Target, the HicB-like antitoxin domain-containing protein from bacteria: MAEPFPYRIVIRWSDEDSSYIAEVPELPGCMADGPTPEAATKEAKKAAQLWIEVAKKEKREIPEPIDKRRYSGKFVVRVPPELHRELDFEAKSQKVSLNRLVTLKLAS

Starting nanobody binder, numbered sequentially along the chain: QVQLQESGGGLVQAGGSLRLSCAASGNTFRIYYMGWYRQAPGKEREFVAGIYIGGDPFYADSVKGRFTISRDNAKNTVYLQMNSLKPEDTAVYYCAVYKLRRDGGGGFDEYWGQGTQVTVSS

Modelled complex:
Amino acid sequence: MAEPFPYRIVIRWSDEDSSYIAEVPELPGCMADGPTPEAATKEAKKAAQLWIEVAKKEKREIPEPIDKRRYSGKFVVRVPPELHRELDFEAKSQKVSLNRLVTLKLAS
Amino acid sequence: QVQLQESGGGLVQAGGSLRLSCAASGNTFRIYYMGWYRQAPGKEREFVAGIYIGGDPFYADSVKGRFTISRDNAKNTVYLQMNSLKPEDTAVYYCAVYKLRRDGGGGFDEYWGQGTQVTVSS
Repeated sequence: MAEPFPYRIVIRWSDEDSSYIAEVPELPGCMADGPTPEAATKEAKKAAQLWIEVAKKEKREIPEPIDKRRYSGKFVVRVPPELHRELDFEAKSQKVSLNRLVTLKLAS
Repeated sequence: QVQLQESGGGLVQAGGSLRLSCAASGNTFRIYYMGWYRQAPGKEREFVAGIYIGGDPFYADSVKGRFTISRDNAKNTVYLQMNSLKPEDTAVYYCAVYKLRRDGGGGFDEYWGQGTQVTVSS
């Protein structure tokens, strides 16, 4: 069986580079490219190995994989005052909490 | 196969600023990591700052807020802007690069510069 790679890999096509770009968001700055998504993935795993080895040599913390992190569901955003007023009005008009209204809008 | 040339060191008064540069030449294909390290007399070499090809710099706690690392991927050059310098920043500063091998097995190649002296007087 292949060794598990616990981090997420995000793939996109880059017109500028004429190649697929693979990034490992949990390892800031870790990225690679390839002529196919599969090749970009392989290169990104090698880049992640390098990222981790350098971090260990520099005594930096290795980020925990996002899928092993606990999330409370609570976070803070800053919005323009005009948007805040409109959301509050809409929530009251629909007889729901602001949290419920915002959750419905984010999930759509 | 990669040659590194540091520049920008020198003597400066406490509170002053210096900007170090490190240019990579030779076989510079896919330099994934560039970093600055320093070694004061009688001490072990220590990490100062590093930056990956994708960006996002990392700093030792002792220099956070005072030093800024950046890189120009087109020139294969890394910079270290050092502000609010203190006498304890006195050291030989080394540039290092790590290349990920593209056409072979796993691993990476590691290259080091000759170093540049930074001296901060009180």

All structures and binding effects described here are computed predictions, not measurements.

## Candidate 1: position 53

Q: The binder's I53, in CDR2, only grazes the target's G29 and M31. What does I53→A do?

A: It ranks about level with the starting design, which remains the current lead. Alanine still brushes G29, and the extra bulk of isoleucine seems to add little.

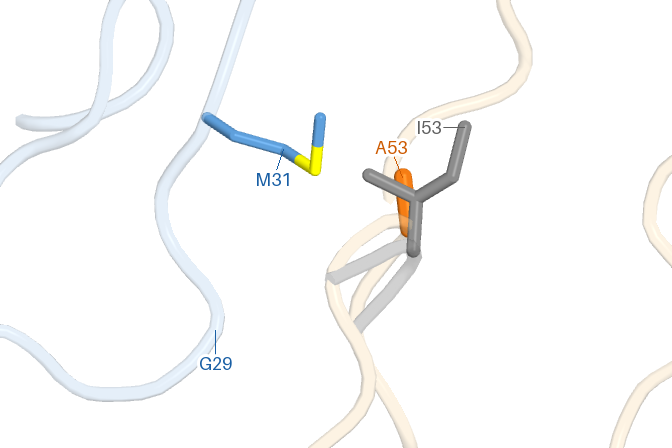
I53→A near target G29 and M31, with the old side chain gray, the new one orange and target residues blue. Throughout, dashed lines are the polar contacts of just the one model drawn; the text goes by what most predictions agree on, which may be fewer bonds.

## Candidate 2: position 55

Q: G55, also in CDR2, lightly touches target G29. How does G55→A fare?

A: The change is predicted to impair binding, and the binder's placement becomes uncertain. This loop may need a backbone shape that glycine adopts more easily.

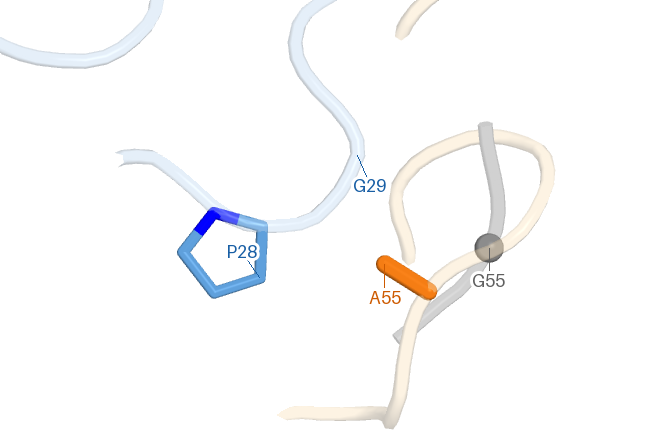
G55→A beside target P28 and G29.

## Candidate 3: positions 55 and 56

Q: Next to G55 and its faint contact with target G29, the binder's D56 rests against target P28. What about G55→P/D56→G?

A: The pair ranks better and becomes the current lead. P55 makes a backbone hydrogen bond with G29, while G56 has no consistent contact. Binder residues Y32, Y33 and Y52 gain contacts with target E43, E58 and R60, respectively. The loop may sit more comfortably, but this candidate cannot separate the two changes.

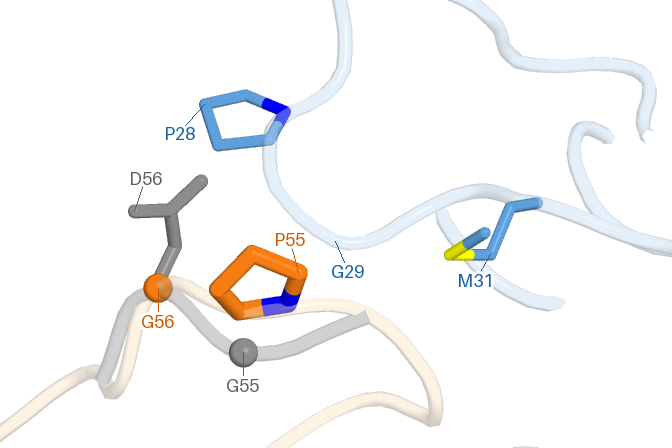
G55→P/D56→G with target P28, G29 and M31.

## Candidate 4: positions 33 and 52

Q: Y33 in CDR1 touches target V54 and E58, hydrogen bonding to the latter. Y52 in CDR2 lies against target G29, W51, V54 and R60, hydrogen bonding to R60 and the W51 backbone. What follows from Y33→D/Y52→F?

A: This ranks far worse, with no reliable binding arrangement. Both hydroxyls disappear and a negative charge arrives near E58; either change could be responsible.

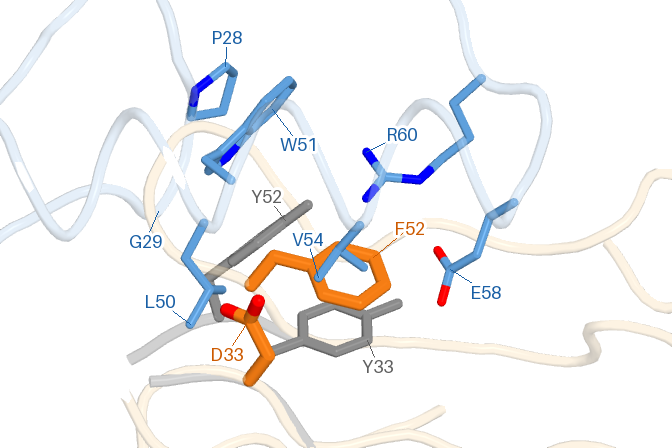
Y33→D/Y52→F laid onto the earlier design's pose, near target W51, V54, E58 and R60.

## Candidate 5: position 100

Q: L100 in CDR3 sits against the target's helical K46 and L50. What is the effect of L100→R?

A: Predicted binding is impaired, and the pose is unclear. Arginine probably suits this greasy contact poorly, and its charge may repel K46.

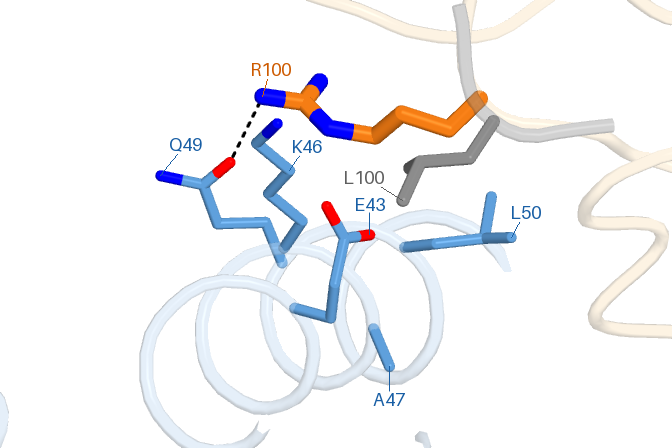
L100→R among target K46, A47 and L50.

## Candidate 6: position 55

Q: The current lead's P55 shares a backbone hydrogen bond with target G29. What happens with P55→G?

A: It is predicted to improve binding and takes the lead, although G55 merely skims target P28 and G29. Only D56→G now differs from the start, so that change earns the credit for the earlier gain. Consecutive glycines may let the loop settle with less strain.

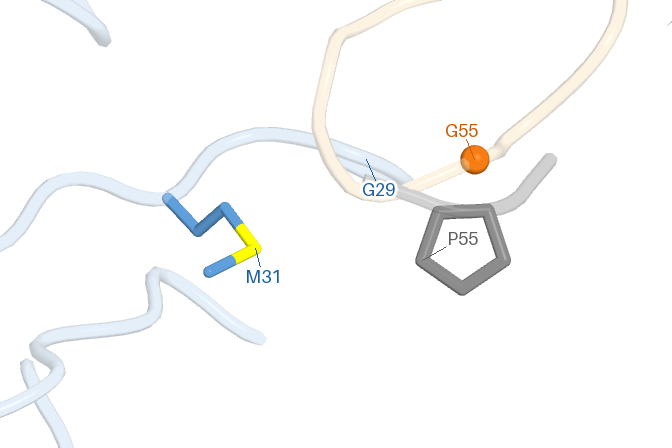
P55→G near target G29 and M31.

## Candidate 7: positions 33 and 104

Q: Binder Y33 contacts target V54 and hydrogen bonds to E58, while G104 in CDR3 just reaches target K46. Where does Y33→R/G104→Y rank?

A: Far worse than the current lead, and without a dependable pose. Arginine could in principle pair with E58, but losing the ring or crowding CDR3 may outweigh that.

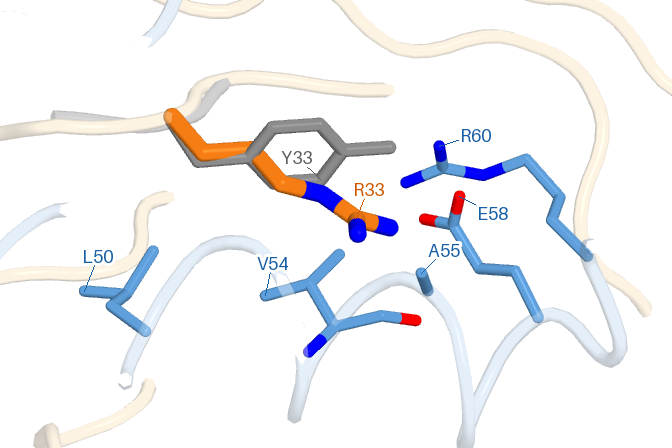
Y33→R laid onto the earlier design's pose, near target V54, E58 and R60.

## Candidate 8: position 32

Q: Y32 in CDR1 leans on target A47 and L50. How does Y32→F compare?

A: It is predicted to impair binding greatly, leaving the placement unresolved. Only a hydroxyl is removed, and the tyrosine's contacts don't explain the loss. Perhaps this site needs a polar tip.

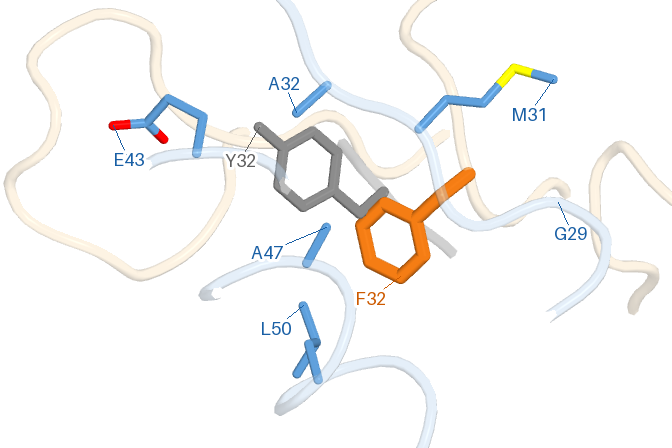
Y32→F near target M31, A47 and L50.

## Candidate 9: position 53

Q: Binder I53 makes only glancing contact with target G29 and M31. What does I53→M bring?

A: The candidate ranks worse, even though methionine presses against M31. Since alanine was tolerated, the longer side chain may be crowding this strand.

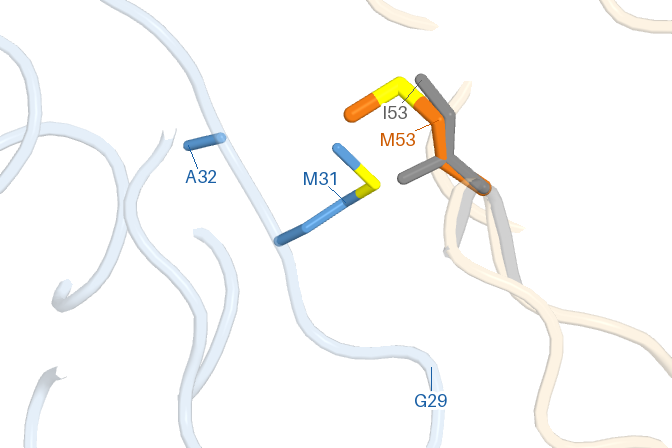
I53→M beside target G29, M31 and A32.

## Candidate 10: position 52

Q: Binder Y52 nestles against target G29, W51 and R60, hydrogen bonding to the last two. What about Y52→W?

A: A large drop in predicted binding follows. Tryptophan touches target G29, L50, W51 and V54 but loses both hydrogen bonds, and binder Y33 stops resting on target E58. The added surface apparently cannot replace a well-placed hydroxyl.

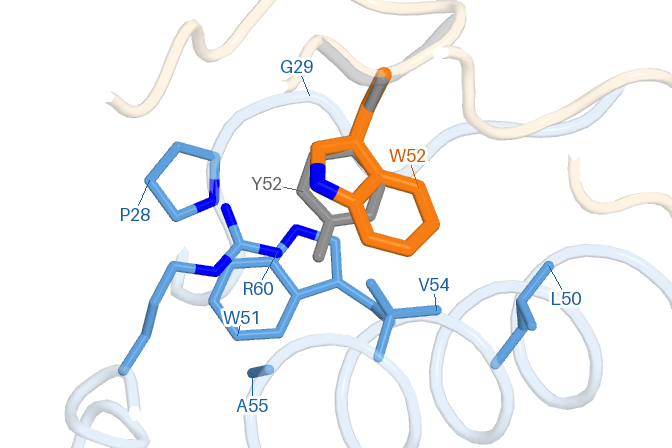
Y52→W among target G29, L50, W51, V54 and R60.

## Candidate 11: position 33

Q: The binder's Y33 spans target V54 and E58, with a hydrogen bond to E58. How does Y33→E do?

A: It ranks far worse, and no clear pose emerges. Losing the ring and hydroxyl is the likely cause, perhaps compounded by repulsion from E58.

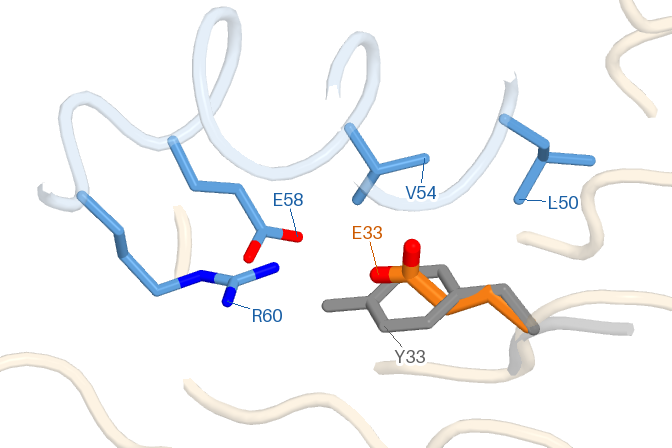
Y33→E laid onto the earlier design's pose, near target V54 and E58.

## Candidate 12: position 99

Q: K99 in CDR3 is at the edge of contact with target L50. What comes of K99→I?

A: Predicted binding is essentially unchanged, so the current lead stays. Isoleucine makes no lasting target contact, suggesting a position peripheral to the interface.

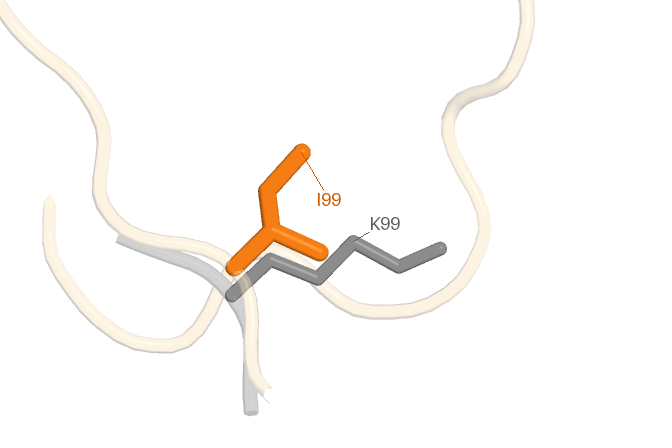
K99→I, with no target residue close enough to be drawn.

## Candidate 13: position 33

Q: Binder Y33 offers a ring to target V54 and a hydrogen bond to E58. What does Y33→N do?

A: This also ranks far worse, with an uncertain pose. Asparagine is neutral, so charge alone cannot explain the losses here. It is probably too short to do tyrosine's two jobs.

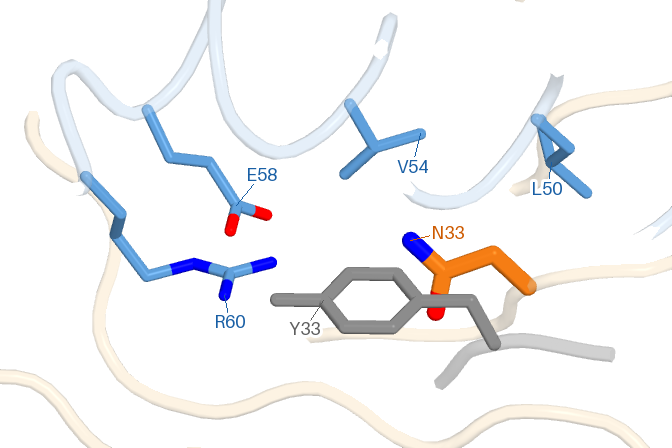
Y33→N near target L50, V54 and E58.

## Candidate 14: position 58

Q: The binder's F58, in CDR2, lies against target W51 and R60. What is the result of F58→G?

A: It is predicted to impair binding. Glycine scarcely reaches R60, and binder Y52 gains contact with target V54 but loses its hold on R60, hydrogen bond included. The phenyl ring may keep that arginine positioned for Y52.

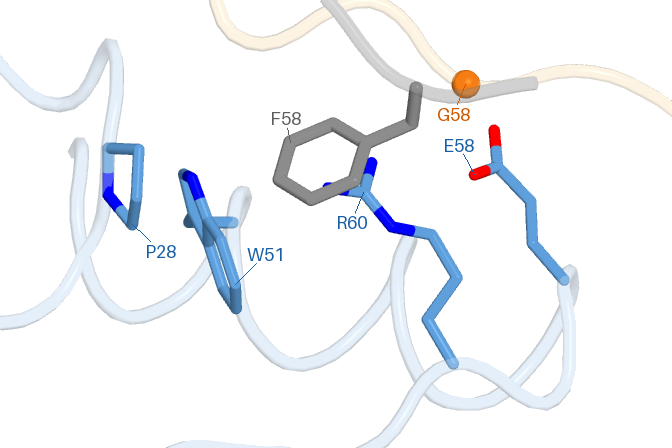
F58→G near target W51 and R60.

## Candidate 15: positions 33 and 52

Q: Binder Y33 hydrogen bonds to target E58, and Y52 to target W51 and R60, each with close contacts besides. How does Y33→L/Y52→L rank?

A: Far worse, with no trustworthy placement. Leucine keeps hydrophobic bulk but cannot make side-chain hydrogen bonds, which may explain the loss, though the two changes aren't separated.

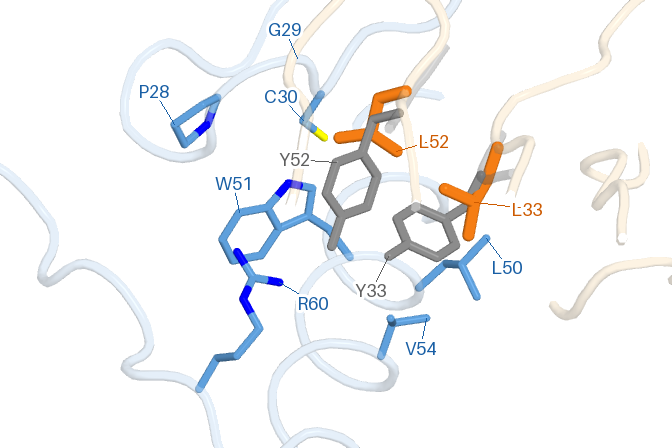
Y33→L/Y52→L with target G29, W51, V54 and R60.

## Candidate 16: positions 30 and 54

Q: R30 in CDR1 has no stable target contact, while G54 in CDR2 forms a backbone hydrogen bond with target G29. What about R30→H/G54→H?

A: Together they rank far worse. H30 stays unengaged, and H54 meets target M31 but loses the bond to G29. Binder Y32 gains a hydrogen bond to the G29 backbone, and L100 gains contact with target A47 and L50. Disturbing the close backbone approach at 54 is a plausible cause, but neither change is tried alone.

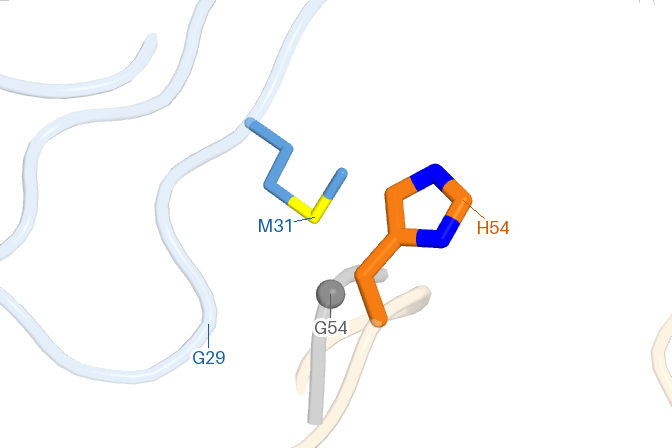
G54→H beside target G29 and M31.

## Candidate 17: position 32

Q: The binder's Y32 rests on target A47 and L50. What happens with Y32→Q?

A: The change is predicted to improve binding and becomes the current lead. Glutamine keeps the L50 contact and hydrogen bonds to the target's M31 backbone, while binder L100 gains contact with A47 and L50. Given the phenylalanine result, a polar end seems to matter more here than a ring.

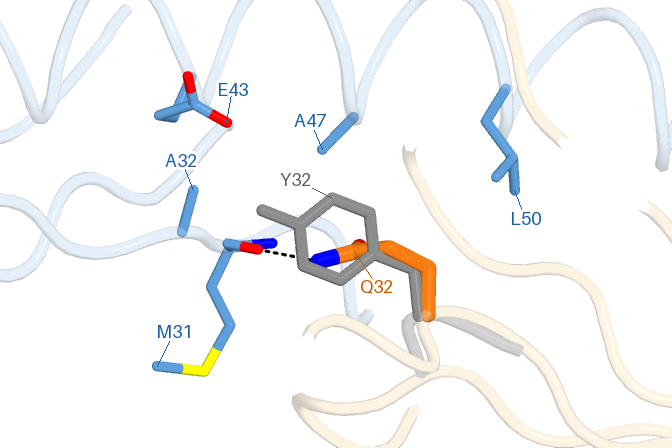
Y32→Q with target M31, A47 and L50.

## What this target wants

The best design overall carries Y32→Q/D56→G: QVQLQESGGGLVQAGGSLRLSCAASGNTFRIQYMGWYRQAPGKEREFVAGIYIGGGPFYADSVKGRFTISRDNAKNTVYLQMNSLKPEDTAVYYCAVYKLRRDGGGGFDEYWGQGTQVTVSS

It ranks far better than the start, and its interface is predicted with moderate confidence.

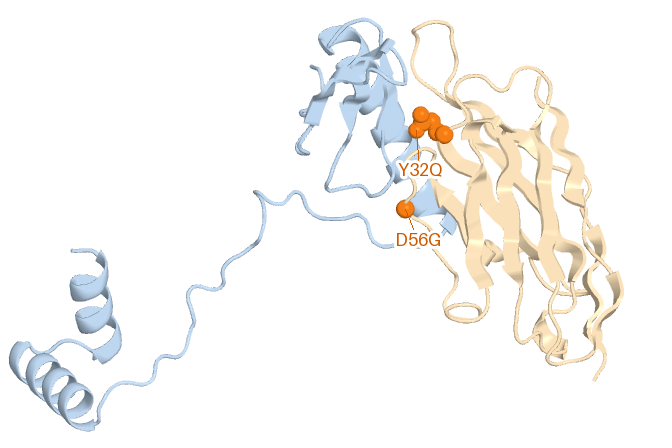
The final complex, with the target pale blue, the binder pale orange and side chains that differ from the start as orange spheres.

The predictions favor tyrosine at binder positions 33 and 52, where ring contacts combine with hydrogen bonds to target E58, W51 and R60. They also favor an aromatic F58 beside target W51 and R60, a hydrophobic L100 against the helix at K46, A47 and L50, and a polar Q32 reaching the target's M31 backbone. Near the target's P28–G29 loop, glycine is preferred at binder 55 and 56, and probably at 54.

Other modelled contacts were never tested alone. Binder Y98 and F108 cover target L50, Y37 and F47 meet target E58, and R30 and E110 form salt bridges with target E43 and K57, respectively.

The predictions argue against replacing either key tyrosine, stripping the polar group from 32, placing arginine at 100, or lengthening 53 to methionine. Alanine at 53 and isoleucine at 99 appear tolerated. Extra contact alone does not ensure better predicted binding, especially when it costs a well-placed hydrogen bond.